The target was a BolA/IbaG family iron-sulfur metabolism protein from Bdellovibrionales.

Target sequence: MPENKNLFPEITDLGYNACSMTAEEMEKRLKATYPQSTVAVIDSRGDQHHFEIRIKAPELETKTLIERHQEIMSVFDKELKSGEIHALSIKTL

Starting antibody Fv, with heavy (HC) and light (LC) chains each numbered sequentially: VH: QVQLVQSGAEVKKPGSSVKVSCKASGGSFSSPLSLYSWVRQAPGQGLEWMGGIIPIFGDTNYAQKFQGRVTITADESTSTAYMELSSLRSEDTAVYYCARALLQHPLDVWGQGTTVTVSS VL: DIQMTQSPSSVSTSVGDRVTITCRASQDIYKHLAWYQQKPGKAPKLLIYDASSLESGVPSRFSGSGSGTDFTLTISTLQPEDFATYYCQQSLSDVYTFGGGTKVDIK

Structure prediction before any mutation:
């Protein structure tokens, strides 16, 4: 795809780029939230809506599965509420 | 107070599959954030955690022993979790429980159990 | 998966006795350890969560202690209704695991 240079050629036609959630952007936000973490995000269906997060972080090591889900959900609360993210799978590295 | 009601007993042949249901009633299925687990117990044996699901996202985890044979799903519209175990063998004869965990309380509500008997 | 080793596997005891059951995790699980009671033909019942927190409605003769890898369930004065099998369970990892169980029987 030659689209990297033209990802935003026209806001009216490609406004979804400004609203799109990508695995890379999710990794960036998780790294900012957990600076000592190891993070990989996978767009599991290739649809920019279903993601698997693989994470190891000092802040999460002492927490349970449900607590980890709750914290990571809060990082993406806006996108979960807007429907940009339909599903998250969260796995410990 | 949430109650978990499971589907009835099953008799199965080796090599087949079984799907057990677990319906939550008397409270919210997915609020607060909930993990629905499947735990089995063979006759005279201990408890064995098979896997679980967080229904709001369909996020599943499976014990290594069952990876590849168990599938856990949930249907929020019917407040029901499901466990399907494939390639059944006689050692899969057990009582299968569903149980719910919350943020602060692991497995605090249990279903009544479903007996699955695998025999030729 | 985190291995949970429970001991003893059984104990024969009398009403009024103090009963101590131990559970050891194969790695640090902090305080994320629960204890369950199961009577024959019944589903397990949660007794203790977070190693030492008593579930609502559970008698105060039950207590839990420990953190890290070594945990203990104590029944201070055994009652007739306490004859049952007891299980520990860790809830730290993505995969839960139970101990092998301790059967508490009438002597």
């Amino acid at each position: 795809m030659p689209e990297n240079k033209n990802l935003f050629p026209e806001i009216t036609d490609l406004g979804y780029n400004a609203c799109s959630m990508t695995a890379e952007e999710m990794e960036k936000r998780l790294k900012a939230t957990y600076p000592q973490s190891t993070v990989a995000v996978i767009d599991s269906r290739g649809d920019q809506h279903h993601f698997e997060i693989r994470i190891k972080a000092p802040e999460l090591e002492t927490k349970t599965l449900i607590e980890r889900h709750q914290e990571i959900m809060s990082v993406f609360d806006k996108e979960l509420k807007s429907g940009e993210i339909h599903a998250l799978s969260i796995k410990t590295l | 107070q949430v109650q978990l009601v499971q589907s009835g007993a099953e008799v199965k042949k080796p090599g087949s599959s079984v799907k057990v249901s677990c319906k939550a009633s008397g409270g919210s299925f997915s609020s607060p954030l909930s993990l629905y687990s499947w735990v089995r117990q063979a006759p005279g044996q201990g408890l064995e955690w098979m896997g679980g699901i967080i229904p709001i996202f369909g996020d599943t985890n499976y014990a290594q022993k069952f990876q590849g044979r168990v599938t856990i799903t949930a249907d929020e519209s019917t407040s029901t979790a499901y466990m399907e175990l494939s390639s059944l063998r006689s050692e899969d004869t057990a009582v299968y429980y569903c149980a719910r965990a919350l943020l602060q309380h692991p497995l605090d509500v249990w279903g009544q159990g479903t007996t699955v008997t695998v025999s030729s | 998966d985190i291995q949970m080793t429970q001991s003893p596997s059984s104990v024969s005891t009398s009403v009024g006795d103090r009963v101590t059951i131990t559970c050891r995790a194969s790695q640090d699980i902090y305080k994320h350890l629960a204890w369950y009671q199961q009577k024959p033909g019944k589903a397990p019942k949660l007794l203790i969560y977070d190693a030492s927190s008593l579930e609502s409605g559970v008698p105060s003769r039950f207590s839990g202690s420990g953190s890290g890898t070594d945990f203990t369930l104590t029944i201070s004065t055994l009652q007739p209704e306490d004859f049952a099998t007891y299980y520990c369970q860790q809830s730290l990892s993505d995969v839960y695991t139970f101990g092998g169980g301790t059967k508490v029987d009438i002597k």

All structures and binding outcomes here were predicted from models of the complex, and none was measured.

## Variant 1: HC Leu102Thr

HC Leu102Thr, in CDR-H3, was predicted to be very helpful and became the working design. Leucine had only grazed the target's helical Ile66, and threonine did the same, so the contacts did not explain the gain. A smaller, more polar residue may simply have suited a spot where leucine buried little against the target.

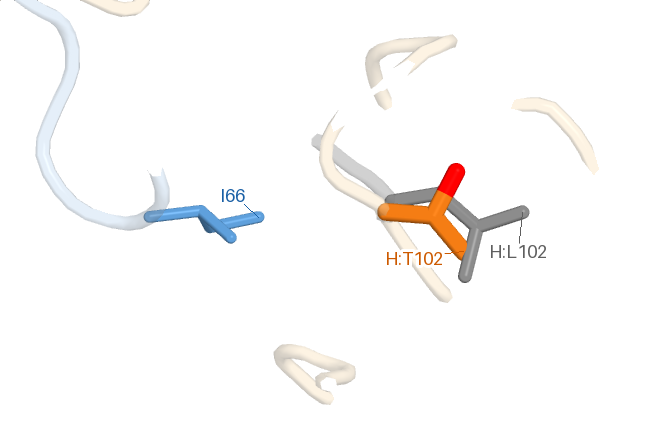
HC Leu102Thr beside target Ile66, with the old side chain in gray, the new one in orange and the target in blue. Here and below, any dashes link polar atoms that lie close in one sampled model; the text follows the consensus of the predictions, so the two can differ.

## Variant 2: HC Leu103Ser

Next door, HC Leu103Ser was predicted to bind worse than the working design. Leucine had lain across Ile66, Glu67 and Gln70 on the target helix, whereas serine reached only Ile66. This position probably needed enough nonpolar bulk to cover the helix surface.

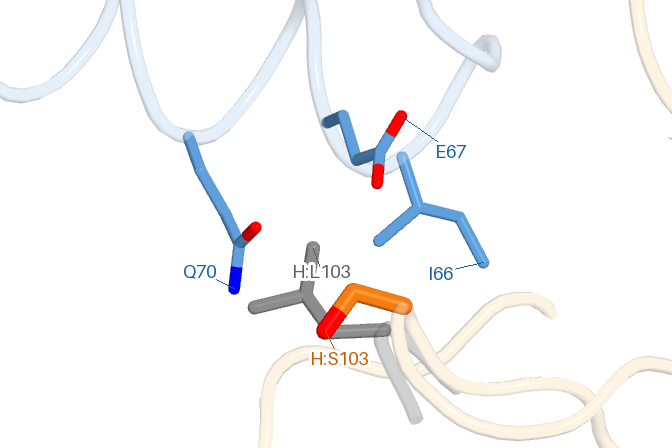
HC Leu103Ser with target Ile66, Glu67 and Gln70.

## Variant 3: LC Tyr30Arg

LC Tyr30Arg, in CDR-L1, underperformed in silico. Both side chains rested against Thr62 in a target loop, and arginine gained no salt bridge despite the nearby target Glu61. A flat ring may have covered Thr62 better than a flexible, charged chain.

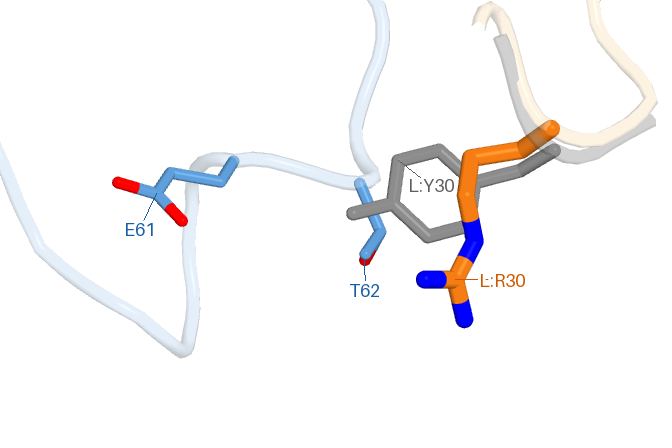
LC Tyr30Arg with target Glu61 and Thr62.

## Variant 4: HC Ala101Ser

The CDR-H3 change HC Ala101Ser was predicted to be harmful. Either residue just brushed target Ile66, but other contacts shifted. HC Leu33 lost target Met73 and HC Phe57 lost target Ala87, while HC Phe57 and Asp59 settled against target His69. The added hydroxyl may have unsettled the surrounding loops.

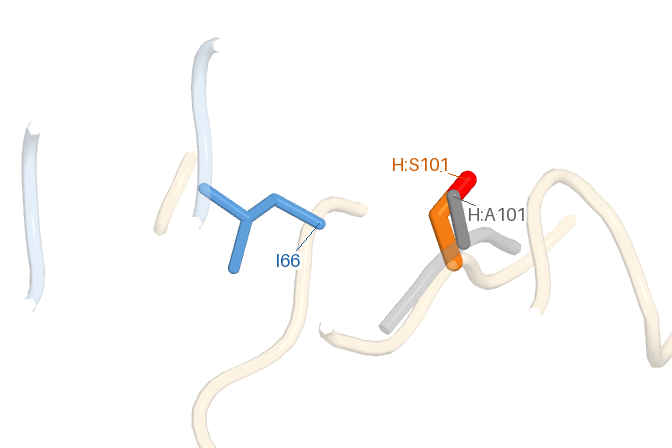
HC Ala101Ser beside target Ile66.

## Variant 5: HC Ile54His

With HC Ile54His, in CDR-H2, the antibody was predicted to bind much worse. Isoleucine had sat against His69 on the target helix. The variant could not be placed reliably on the target, so its contacts were unknown, but a polar ring plausibly fitted badly where a branched hydrocarbon had been.

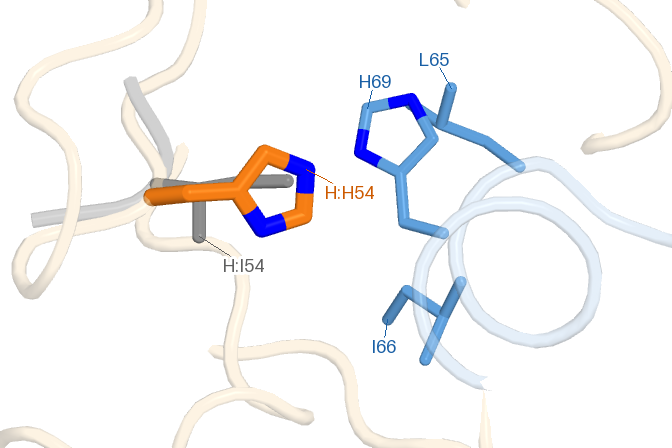
HC Ile54His with target Leu65, Ile66 and His69.

## Variant 6: HC Asp59Tyr

HC Asp59Tyr, also in CDR-H2, was predicted to be very harmful. Aspartate had linked the target's helix and strand, with hydrogen bonds to His69, Ser89 and the Ile90 backbone and a salt bridge to Lys91. No trustworthy complex emerged with tyrosine. A bulky, neutral ring probably could not stand in for a compact carboxylate in that polar network.

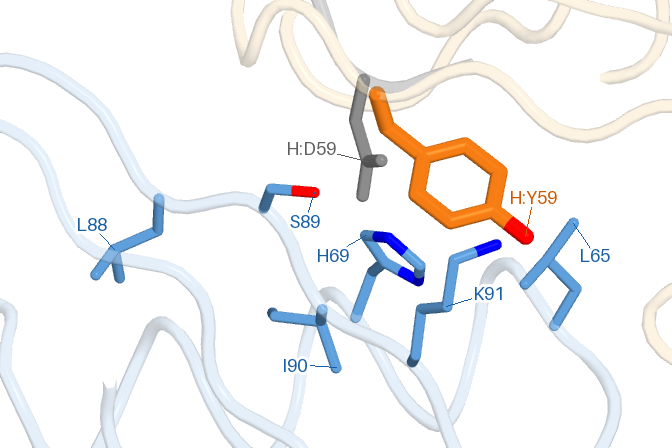
HC Asp59Tyr with target Leu65, His69 and Leu88 through Lys91.

## Variant 7: HC Phe57Thr

HC Phe57Thr, in the same loop, outperformed the working design in silico and replaced it. Phenylalanine had made nonpolar contacts with target Met73, Leu80, Ala87 and Leu88. Threonine kept Met73, nestled against target His69 and Ile90, hydrogen bonded to His69 and formed a backbone-to-backbone hydrogen bond with Ile90.

The surroundings adjusted too. HC Ile54 gained target Leu65 as HC Leu35 lost it, HC Ile56 reached target Met73, and HC Asp59 left target Ser89 to lie against His69. The smaller side chain probably let the loop seat closer to the target strand.

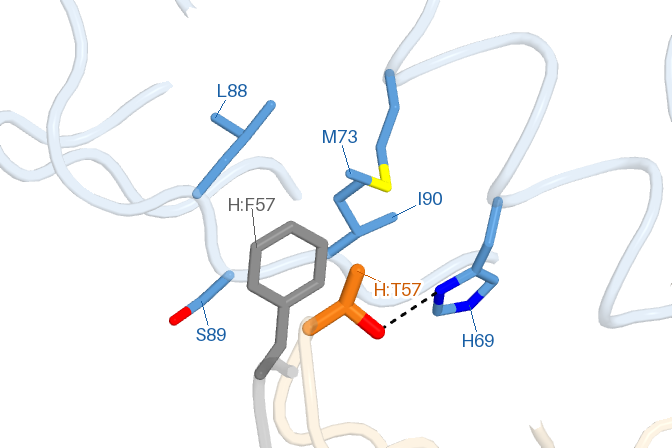
HC Phe57Thr with target His69, Met73, Leu88, Ser89 and Ile90, with the old binder overlaid on the new pose.

## Variant 8: HC Asn61Glu

HC Asn61Glu, in CDR-H2, was predicted to bind worse. It turned a hydrogen bond with target Lys91 into a salt bridge, which could look like an upgrade. However, HC Asp59 was already placed to pair with that lysine, so another carboxylate may have added more repulsion and desolvation cost than attraction.

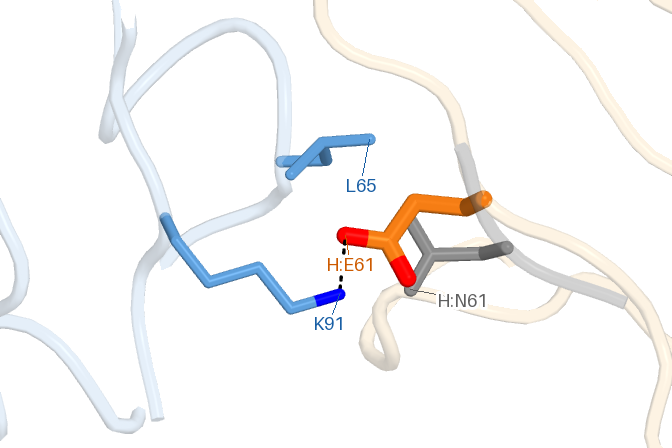
HC Asn61Glu with target Leu65 and Lys91.

## Variant 9: HC Leu35Met

In CDR-H1, HC Leu35Met was predicted to be harmless but no improvement, and the working design kept leucine. Both residues leaned on target Ile66, suggesting that either medium-sized hydrophobic side chain could do the job.

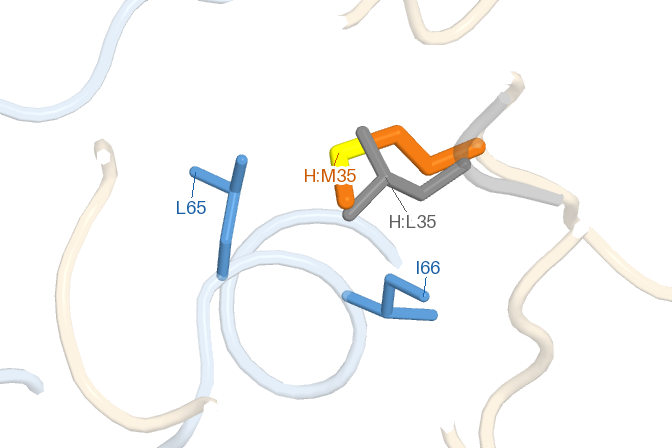
HC Leu35Met with target Leu65 and Ile66.

## Variant 10: LC Leu92Pro

LC Leu92Pro, in CDR-L3, underperformed badly in silico. Leucine's contact with target Thr62 disappeared, and proline showed only a backbone hydrogen bond to target Arg68, which leucine had also made in the starting model. Beyond the lost packing, proline's rigid ring may have strained the loop.

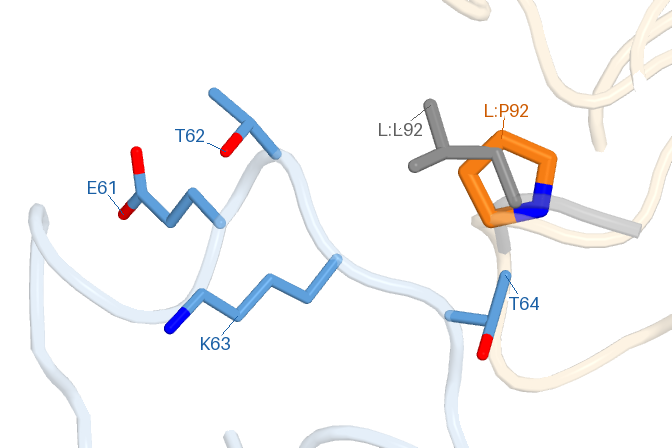
LC Leu92Pro with target Glu61, Thr62, Lys63 and Thr64.

## Variant 11: HC Thr57Asp

HC Thr57Asp was predicted to be harmful. Aspartate retained the hydrogen bond to target His69 and the contacts with Met73 and Ile90, but lost the packing against His69 and the backbone pairing with Ile90. Reaching the histidine was apparently not enough, and a charge probably sat poorly beside these nonpolar neighbors.

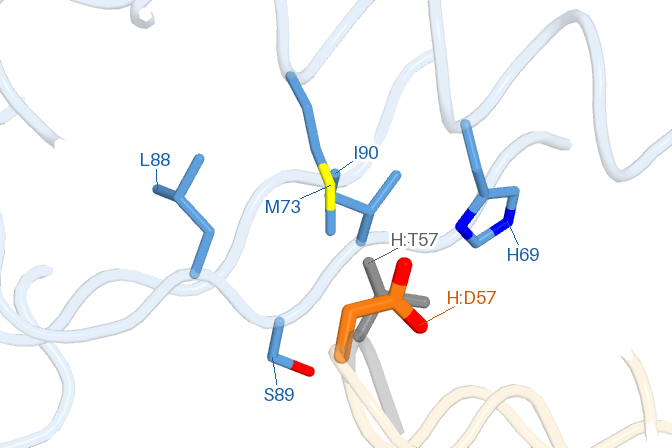
HC Thr57Asp with target His69, Met73, Leu88, Ser89 and Ile90.

## Variant 12: LC Asp94Ile

The CDR-L3 change LC Asp94Ile was predicted to bind worse. It traded a salt bridge with target Arg68 for a hydrophobic contact with target Leu65. HC Asp59 also gained packing against target Lys91, and LC Leu92 against target Lys63, but these additions seemingly did not repay the lost charge pair.

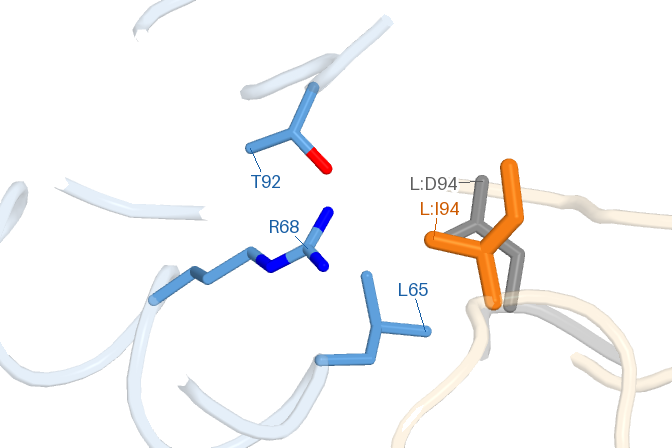
LC Asp94Ile with target Leu65, Arg68 and Thr92.

## Variant 13: HC Ala101Trp

HC Ala101Trp was predicted to be strongly harmful. Tryptophan pressed against target Ile66, which alanine had hardly reached, but CDR-H2 shifted. HC Thr57 lost target Met73 and its hydrogen bonds to His69 and Ile90, touching Leu88 instead, while HC Asp59 regained bonds to target Ser89 and the Ile90 backbone. Taken with the serine result, this suggested little room for anything beyond a methyl group.

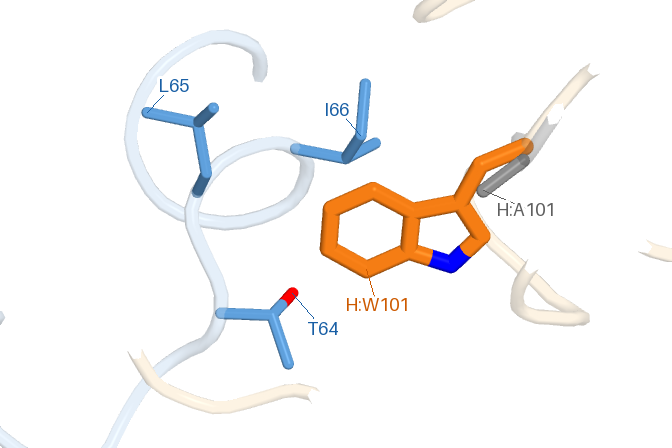
HC Ala101Trp with target Thr64, Leu65 and Ile66.

## Variant 14: HC Leu33His

HC Leu33His, in CDR-H1, underperformed in silico. Leucine had spanned Ile66, His69, Gln70 and Met73 along the target helix, and histidine kept only Gln70. HC Thr57 also lost its hold on target His69 and its backbone bond to Ile90, while HC Asp59 returned to target Ser89. The leucine probably both covered the helix and helped position CDR-H2.

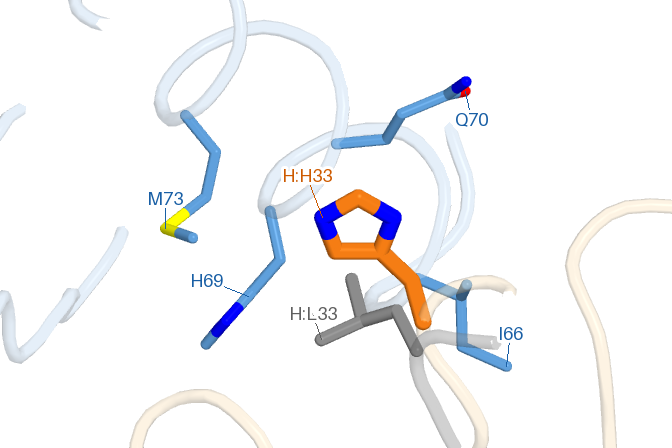
HC Leu33His with target Ile66, His69, Gln70 and Met73.

## Variant 15: HC Thr60Ile

HC Thr60Ile, in CDR-H2, was predicted to bind better and became the new working design. Both residues hydrogen bonded to target Lys91 through their backbone. Meanwhile, target His69 lost its packing with HC Thr57 and its hydrogen bond with HC Asp59, so the contacts offered no explanation for the gain. Isoleucine may have steadied the antibody's own local structure.

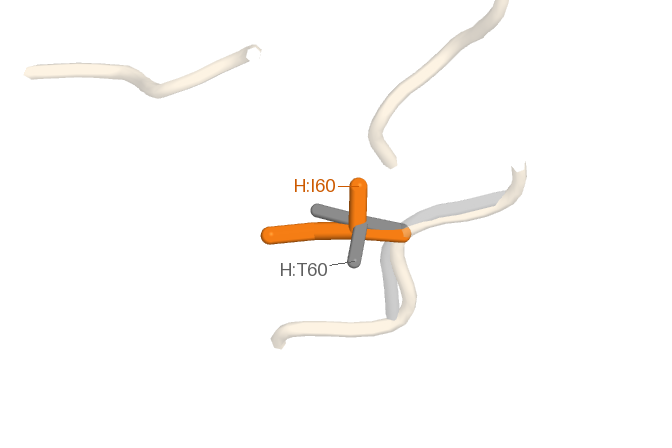
HC Thr60Ile with the old binder overlaid on the new pose and no target residue close enough to draw.

## Variant 16: LC Leu92Asn

LC Leu92Asn was predicted to be harmful. Leucine had rested on target Thr62 and made a backbone hydrogen bond to Arg68, whereas asparagine only skimmed those residues, Lys63 and Thr64. As with proline, losing leucine's nonpolar contact with the target loop probably contributed.

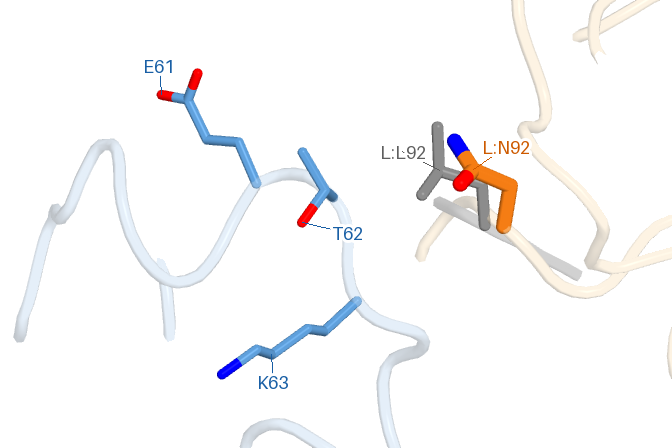
LC Leu92Asn with target Glu61, Thr62 and Lys63.

## Variant 17: HC Thr57Ile

With HC Thr57Ile, the design was predicted to bind far worse. Isoleucine kept threonine's branched shape and touched target His69, Met73 and Ile90, but the hydrogen bonds to His69 and the Ile90 backbone were gone. HC Ile56 also lost target Met73. Nonpolar contact alone apparently could not replace what the small hydroxyl-bearing residue provided.

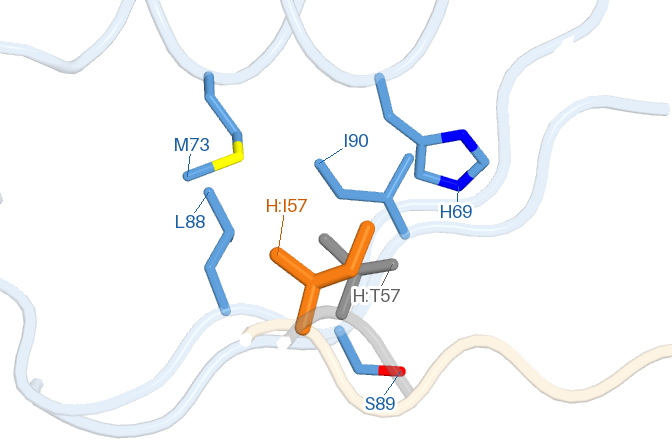
HC Thr57Ile with target His69, Met73, Leu88, Ser89 and Ile90.

## Variant 18: HC Thr57Phe

HC Thr57Phe, which restored the starting residue, underperformed by a wide margin in silico. The ring contacted target His69, Met73, Leu80 and Leu88, the hydrogen bond to His69 was lost, and the backbone pairing moved from Ile90 to Leu88. HC Asp59 regained hydrogen bonds to target His69 and Ser89, while HC Ile56 lost Met73. Of the residues tried here, only threonine paired with the Ile90 backbone, which may explain its advantage.

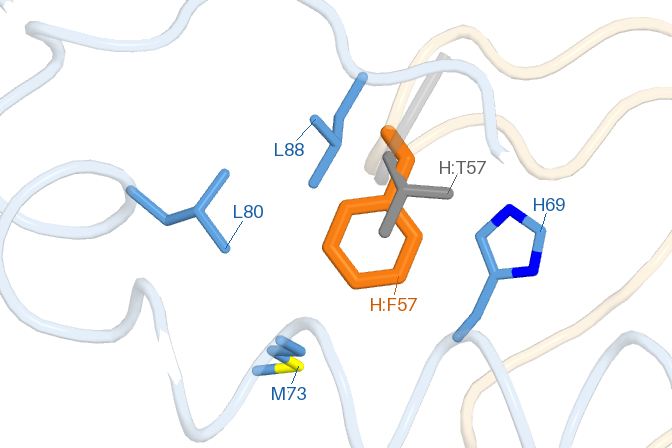
HC Thr57Phe with target His69, Met73, Leu80 and Leu88, with the old binder overlaid on the new pose.

## What the predictions favored

The best design was variant 15, carrying HC Leu102Thr, Phe57Thr and Thr60Ile. It was predicted to bind far better than the starting antibody, with a confidently modeled interface.

Final sequence: VH: QVQLVQSGAEVKKPGSSVKVSCKASGGSFSSPLSLYSWVRQAPGQGLEWMGGIIPITGDINYAQKFQGRVTITADESTSTAYMELSSLRSEDTAVYYCARATLQHPLDVWGQGTTVTVSS VL: DIQMTQSPSSVSTSVGDRVTITCRASQDIYKHLAWYQQKPGKAPKLLIYDASSLESGVPSRFSGSGSGTDFTLTISTLQPEDFATYYCQQSLSDVYTFGGGTKVDIK

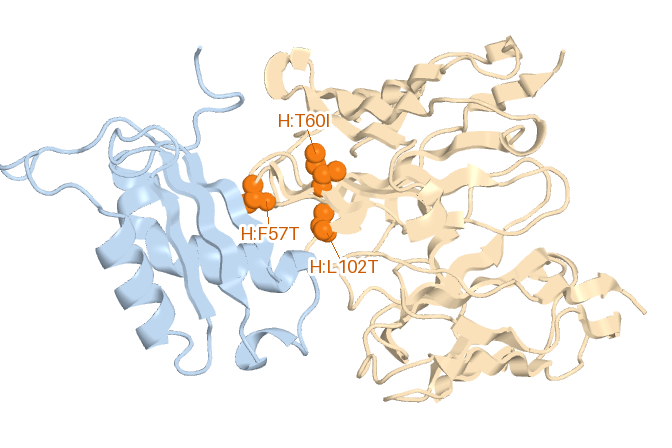
The final complex, with the target in pale blue, the binder in pale orange and the changed side chains as orange spheres.

On the target helix running through Leu65, Ile66, His69 and Met73, the predictions favored medium-sized nonpolar side chains: leucine at HC 33 and 103, isoleucine at HC 54, and leucine or methionine at HC 35. Beside Ile66, they preferred alanine at HC 101 and threonine at HC 102.

Between target His69 and the strand bearing Ile90 and Lys91, they favored compact polar residues. HC Thr57 bonded to His69 and the Ile90 backbone, HC Asp59 paired with Lys91, and neutral HC Asn61 supported it. Isoleucine was preferred at HC 60, although its bond to the target came from the backbone. On the light chain side, the models favored Tyr30 and Leu92 against target Thr62, and acidic Asp94 opposite target Arg68.

The predictions argued against polar replacements for the helix-facing hydrophobic residues, extra bulk at HC 57, 59 or 101, added acid at HC 57 or 61, and proline at LC 92. New contacts tended not to help when they came at the cost of the charge pair with target Arg68 or the seating of CDR-H2 against target His69 and Ile90.